Engineer: The target is 8-oxo-dGTP diphosphatase from Spirochaetales: MNERITTCGIVLECKKVLVAKRSVGAKTCGLWEFVGGKNRYHESEEETLIREFDEELGVKVEVGEYLDGVDFVNNDTLYHLKAYRVSLLDNSFRLSVHSEIKYVSKEELLTLEMVPSDLMLINKLIEKGLI

The starting design is a 93-residue minibinder: GRRRRRSRSAKAERVARSNVYNYAEIIFRKLTSSSSSSFSFKIRVFSILFILLYAFRSGKRSASSVEKLLQELAMAFNSKDESAVKKIAKEVR

Here is the predicted structure of the unmutated complex.
């Protein structure tokens, strides 16, 4: 079974977290997620998040501390989803694979139609008081 | 050391068992929330949750099978998709 690292960034501002709704043309269209993506060869996890935020939201970021992670299996691959705190360095959003972004409270986050792995991650982050 | 078959299925089994509890907890928390309105919908979700946890504990279903069905249930409950919940209900019977 293959193993792969995937990352996501937790942007926390005024007790609200940034989430993004995938566009209609994506496999997970209509689901909400934290912005991130698969780690590539020769990339650190920090570099992955900087690249993904630039590609998907058009914003510059600073990657902070590792927060937590979840493991899951999909199509015979074991994924290690790793969540990092991310701070935005600008606010000029330009969306590419998302139809919408918003900041939501943790209570609203629990009601959103989230990608399944992110749903598990939310539960862990709330238990630790990290969001 | 001596090469032996790596326990790849054991690692996947451990992940699946952990995620059964993760999804069950997510579903249970939403069931006990005061925000939902449809009482019959909540009862159906609770019934499926109970059946799947029993199947998991008794060994009637594999951990990976139960994890997959609980994931689907959690997503259907979040989206208030009654038809998806009914489909899952039929699948677990």
């Amino acid at each position: 079974m293959n193993e792969r690292i995937t990352t996501c960034g937790i942007v926390l501002e005024c007790k609200k977290v940034l989430v993004a709704k995938r566009s209609v043309g994506a496999k997970t269209c209509g689901l909400w997620e934290f912005v991130g993506g698969k780690n590539r060869y020769h990339e650190s996890e920090e570099e992955t998040l900087i690249r993904e935020f630039d590609e998907e939201l058009g914003v510059k970021v600073e990657v902070g501390e590792y927060l937590d992670g979840v493991d899951f299996v999909n199509n015979d691959t074991l994924y290690h989803l790793k969540a990092y705190r991310v701070s935005l360095l600008d606010n000029s959003f330009r969306l590419s694979v998302h139809s919408e972004i918003k900041y939501v409270s943790k209570e609203e986050l629990l009601t959103l139609e989230m990608v399944p792995s992110d749903l598990m991650l939310i539960n862990k982050l709330i238990e630790k008081g990290l969001i | 050391g001596r090469r032996r078959r790596r326990s790849r299925s054991a690692k996947a089994e451990r992940v699946a068992r952990s995620n059964v509890y993760n999804y069950a907890e997510i579903i249970f928390r939403k069931l006990t929330s005061s925000s939902s309105s449809s009482f019959s919908f909540k009862i159906r979700v609770f019934s499926i949750l109970f059946i799947l946890l029993y199947a998991f504990r008794s060994g009637k279903r594999s951990a990976s099978s139960v994890e997959k069905l609980l994931q689907e249930l959690a997503m259907a409950f979040n989206s208030k998709d009654e038809s998806a919940v009914k489909k899952i209900a039929k699948e677990v019977r």

How does it sit?

Analyst: All structures here are models, so every effect on binding is a prediction. Binder helix 1 runs across the target. Its R8 and A12 rest on target M1, K11 forms a salt bridge with E3, and V15 and N19 meet strand residue D71. Further along, binder N22, Y23 and I26 gather around M120 on a target helix. From binder helix 3, Q71 and M75 lie against target P116, and N78 hydrogen-bonds to the L112 backbone.

Engineer: For the first step, is R5M better, worse or the same for binding?

Analyst: Better, by prediction, so it becomes the parent, the design that mutations build on. Neither arginine nor methionine holds a lasting target contact from this binder loop, so the interface doesn't explain the gain.

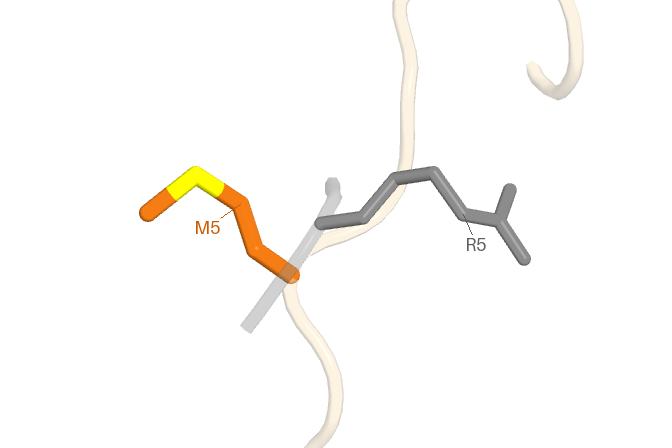
R5M, with no target residue near enough to draw; close-ups show old side chains in gray, new ones in orange and target residues in blue. Each close-up shows one of several predicted models, with close polar atoms joined by dashes; some don't hold up in repeat predictions, and the text doesn't count them.

Engineer: Should I worry that A12W+V15Y+M75Y might wreck binding?

Analyst: Yes, it is predicted to be far worse, with no reliable placement on the target. In the parent, A12 touches target M1, V15 nestles against D71, F72 and L78, and M75 covers P116. Aromatic rings may overcrowd these spots, though no single mutation can be blamed.

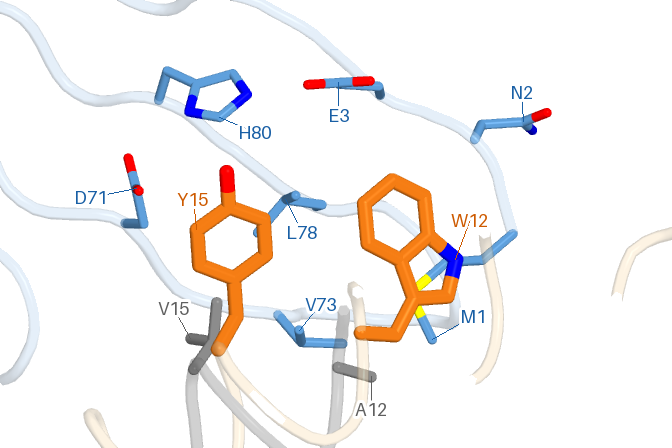
V15Y and A12W near target M1, D71 and L78.

Engineer: Suppose A12V+I26F+M75G were present. Would this be a poorer binder?

Analyst: Yes, a much poorer one in the models, which find no convincing fit. Glycine removes the side chain covering target P116 and may loosen helix 3. The residues facing target M1 and the L119, M120 and N123 patch also grow, so the cause is unresolved.

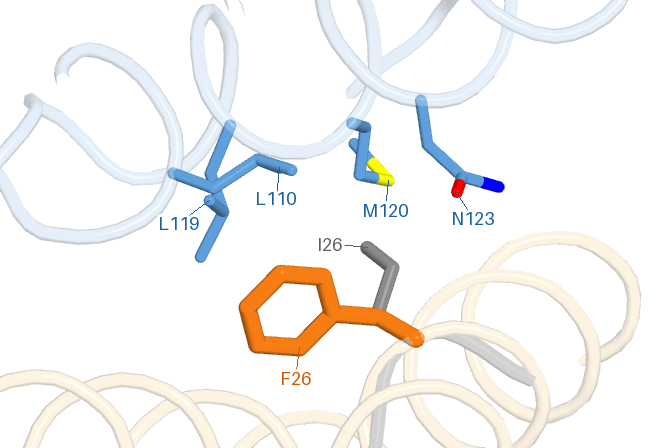
I26F, laid onto the parent's pose, near target L119, M120 and N123.

Engineer: Which binds more tightly, N19T+Y23Q+I26E or the parent?

Analyst: The parent, by a wide predicted margin; the variant's position is uncertain. Binder N19 and Y23 normally hydrogen-bond to the backbones of target D71 and P116, and join I26 around M120. Replacing a ring and a hydrocarbon with polar groups plausibly suits that greasy patch badly.

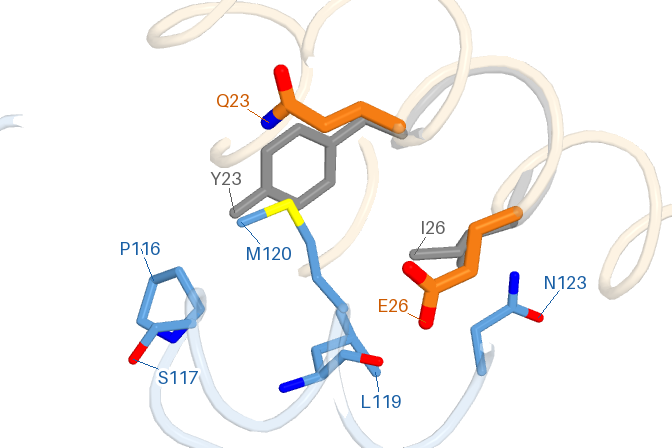
I26E and Y23Q, laid onto the parent's pose, near target P116, L119 and M120.

Engineer: How would you characterise N78F?

Analyst: Severely impaired binding is predicted. The asparagine's hydrogen bond to the target L112 backbone gives way to a ring against L31, P116 and L119. The binder repositions, gaining a salt bridge from K30 to target E113, while N19 leaves M120 and Y23 loses its bond to P116. In this parent, the rearrangement apparently costs more than it returns.

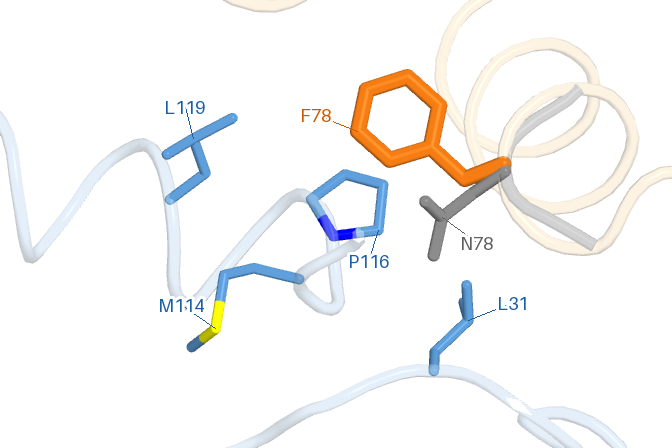
N78F near target L31, P116 and L119, with the old binder laid onto the new pose.

Engineer: Should I expect K11D+I26W+N78V to boost binding?

Analyst: No, expect a steep decline, with no trustworthy complex. Aspartate puts a negative charge where K11 pairs with target E3, valine cannot make asparagine's side-chain bond to L112, and tryptophan adds bulk near L119. Any of these could contribute.

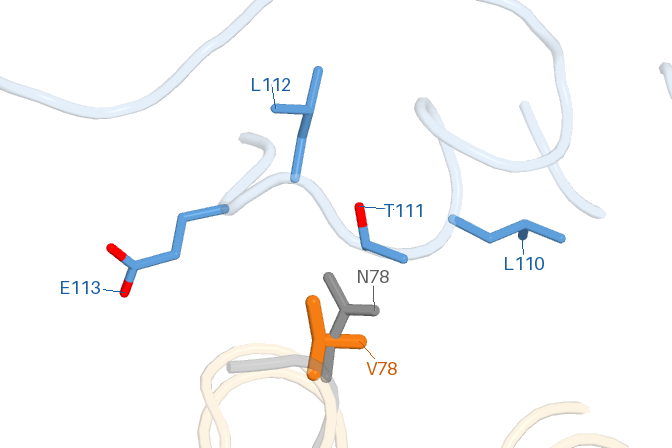
N78V, laid onto the parent's pose, near target L112 and E113.

Engineer: Does A12K+N19S+A74K come out better, worse or the same?

Analyst: Far worse in the prediction, without a dependable binding position. Long, charged lysines replace alanines beside the hydrophobic target residues M1 and L119, and serine may be too short to reach the D71 backbone as N19 does.

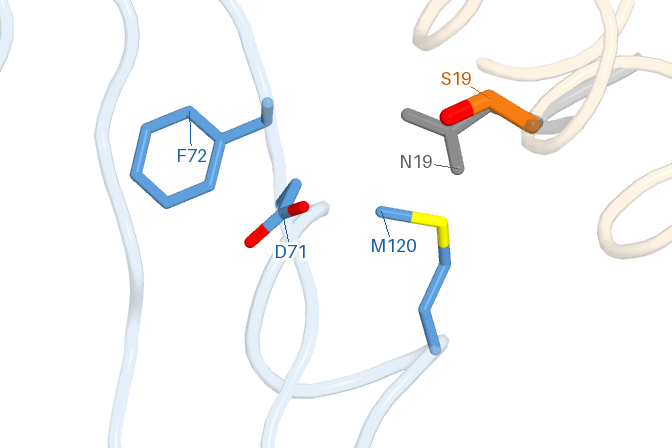
N19S, laid onto the parent's pose, near target D71, F72 and M120.

Engineer: Is A12L+V15A+Q71M a threat to binding?

Analyst: Yes, binding is predicted to worsen sharply, and no clear arrangement emerges. Leucine adds bulk at target M1, alanine offers less surface to F72 and L78, and methionine replaces the glutamine on P116. All are nonpolar, so hydrophobicity alone seems insufficient.

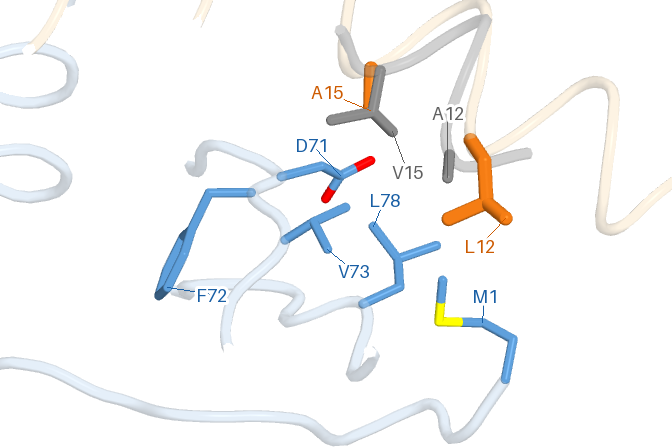
V15A and A12L near target M1, F72 and L78.

Engineer: With R8L+I26Y, would binding be poorer?

Analyst: No, it is predicted to be better, and this becomes the parent. L8 only grazes target M1, where arginine made fuller contact. Y26 keeps L119 and trades M120 and N123 for L110 and I122, while binder R29 and K30 also reach L110. The ring's reach over hydrophobic surface may help, but the two mutations share the credit.

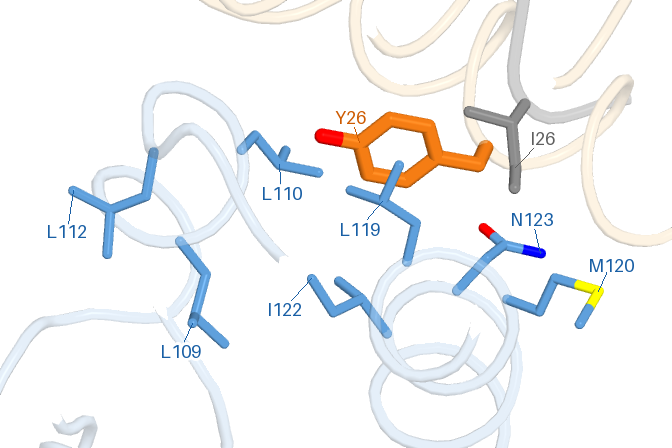
I26Y near target L110, L119 and I122.

Engineer: Compare N78F on this parent with the parent itself. Which binds more tightly?

Analyst: Neither; they look equivalent in the models, so the parent stays. F78 gives up the target L112 backbone bond and brushes L31, E113 and nearby residues. As the binder moves, L8 gains target L78 and A12 regains M1, but K11 loses its salt bridge to E3. A mutation's cost evidently depends on its background.

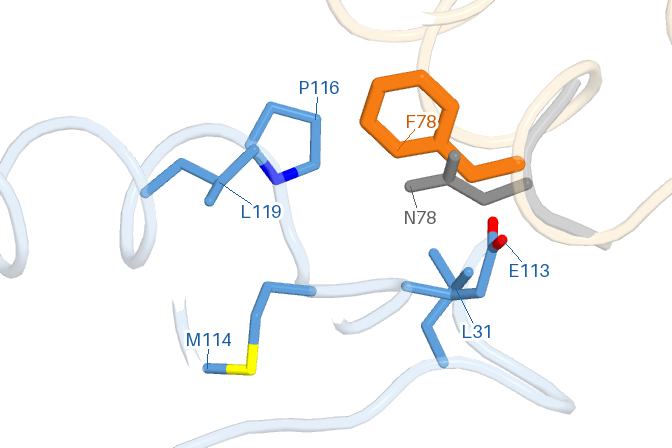
N78F near target L31, E113 and P116, with the old binder laid onto the new pose.

Engineer: What is the outcome of Y54S+N78F?

Analyst: Essentially unchanged binding is predicted, and the parent stays. Position 54, in binder helix 2, stays clear of the target with either residue. F78 leans on target E113, and the binder makes a similar exchange of contacts, with Y26 moving from target L110 to M120.

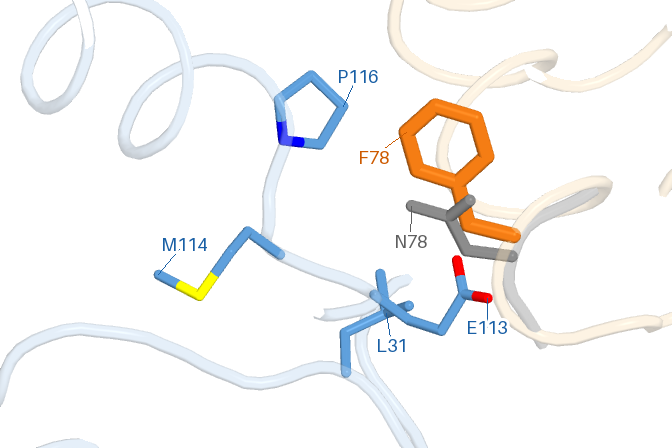
N78F near target L31, E113 and M114, with the old binder laid onto the new pose.

Engineer: Is a boost likely from N78F+K87R?

Analyst: No, expect about the same binding, so neither is kept. K87R preserves a positive charge in binder helix 4, with no lasting target contact. F78 again replaces the L112 bond with a ring against target E113, and the gains and losses seem to cancel.

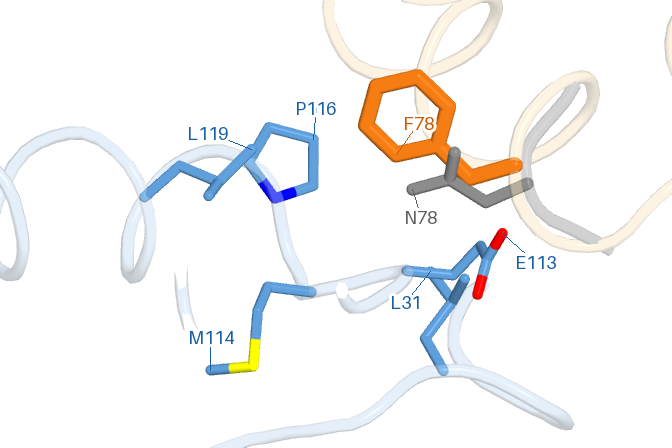
N78F near target E113, P116 and L119, with the old binder laid onto the new pose.

Engineer: Where does V15M+N19A+N22R stand against the parent?

Analyst: It is predicted to be far worse, with no credible docking. Alanine cannot make the side-chain hydrogen bond from N19 to the target D71 backbone. Methionine lengthens the residue facing target L78, and arginine brings charge beside M120. Their effects cannot be separated.

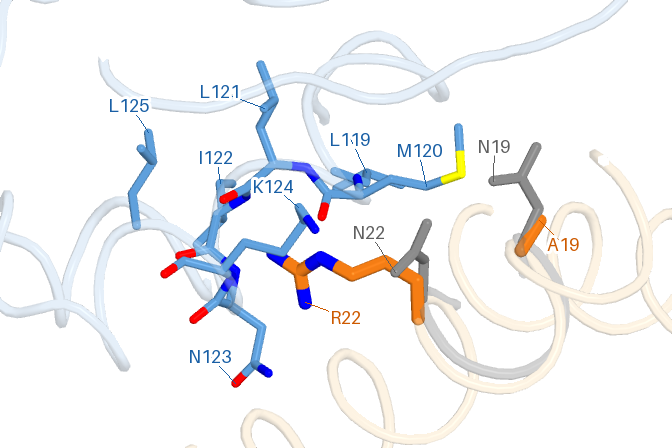
N22R and N19A, laid onto the parent's pose, near target M120 and N123.

Engineer: Should I be concerned about K68Q+E72D+N78F?

Analyst: No, it should enhance binding, by prediction, and it becomes the parent. K68 had no regular partner, whereas Q68 hydrogen-bonds to target N74 and the N75 backbone. D72 holds no firm contact, and F78 lies on E113 as the binder resettles. N78F alone is neutral on the same parent, which points to the added pair, most plausibly the glutamine's amide.

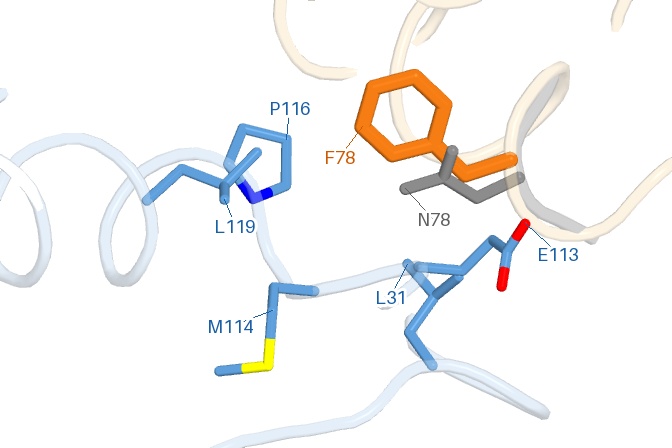
N78F near target L31, E113 and P116, with the old binder laid onto the new pose.

Engineer: Would K30N+A74M+F78W make a poorer binder?

Analyst: Yes, a far poorer one is predicted. N30 loses lysine's salt bridge to target E113. M74 extends from P116 to L119 and W78 adds L31, but binder N22 and Y26 lose interactions with M120. The lost charge pair could be responsible, or extra bulk may nudge helix 1 away.

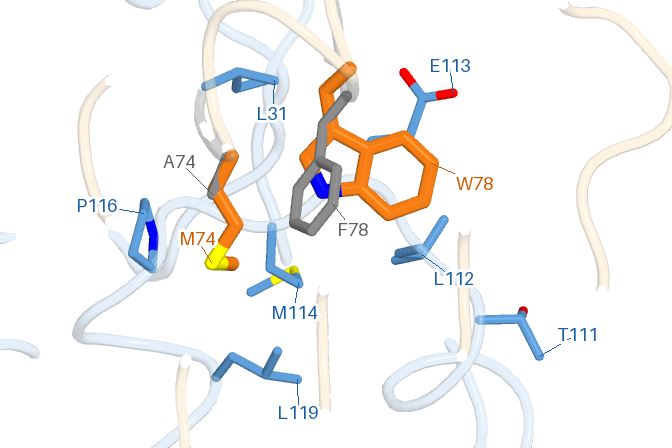
F78W and A74M near target L31, E113, P116 and L119.

Engineer: Which holds the target more tightly, K11W or the parent?

Analyst: The parent is predicted to. Tryptophan still touches target L78 but cannot pair with E3, and binder Q68 and Q71 lose some contact with N74. Lysine seems to suit this spot by offering both a hydrocarbon stem and a charged tip.

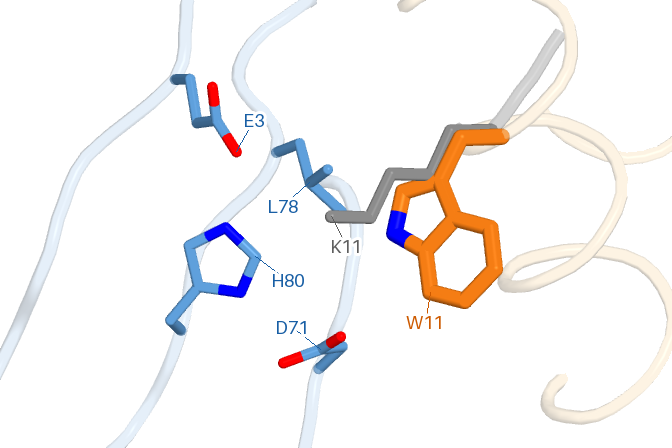
K11W near target E3, D71 and L78.

Engineer: How does Y23N+Y26I fare?

Analyst: Impaired binding is predicted. Y23 covers target P116 and M120, whereas N23 only skims P116. I26 keeps L119 but loses tyrosine's contact with M120 and its hydrogen bonds to that residue's backbone and N123. Removing both rings probably leaves the hydrophobic patch poorly covered.

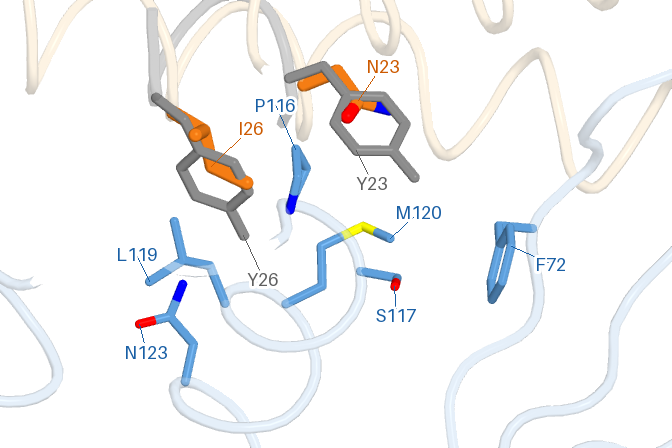
Y26I and Y23N near target P116, L119 and M120.

Engineer: Should I expect Y26F+S64V+M75I to improve binding?

Analyst: Yes, a boost is predicted, and all three are kept. F26 stays on target L119 and M120 without tyrosine's hydrogen bonds, suggesting the ring matters more than the hydroxyl. V64, like serine, hardly meets V73. I75 retains methionine's contacts with K27, L31 and P116 and adds T28, while F78 gains L119. Closer nonpolar packing may explain it, though no mutation is isolated.

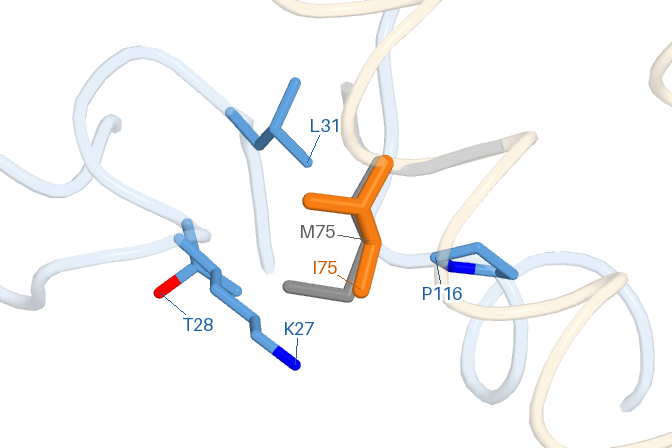
M75I near target K27, T28, L31 and P116.

Engineer: Which design is best overall?

Analyst: That one, with a confidently modelled interface and far better predicted binding than the start. It carries R5M+R8L+I26F+S64V+K68Q+E72D+M75I+N78F: GRRRMRSLSAKAERVARSNVYNYAEFIFRKLTSSSSSSFSFKIRVFSILFILLYAFRSGKRSAVSVEQLLQDLAIAFFSKDESAVKKIAKEVR

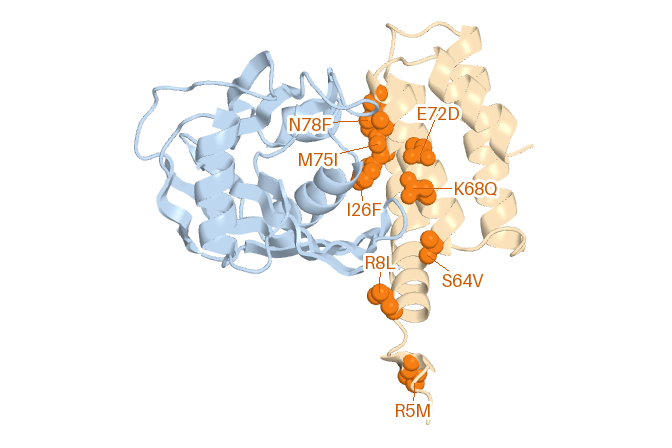
The final complex, with the target in pale blue, the binder in pale orange and side chains that differ from the start as orange spheres.

Engineer: What does this target want from a binder?

Analyst: The predictions favor hydrophobic cover over target P116, L119 and M120, supplied by rings at binder 23 and 26, with A74 and I75 alongside. F78 fits there too, but only in a suitable background. Binder L8, A12 and V15 provide modestly sized nonpolar contacts along the stretch from target M1 to F72 and L78.

Around these, the models favor matched polar partners: binder K11 with target E3, K30 with E113 and, in the final complex, D72 with K27. Amides at binder 19, 68 and 71 hydrogen-bond along the target's D71 to N75 segment.

The predictions argue against removing lysine's charge at 11. More tentatively, since these mutations come in groups, avoid enlarging A12 or A74, replacing V15, N19 or K30, or putting small or charged polar residues at 23 and 26.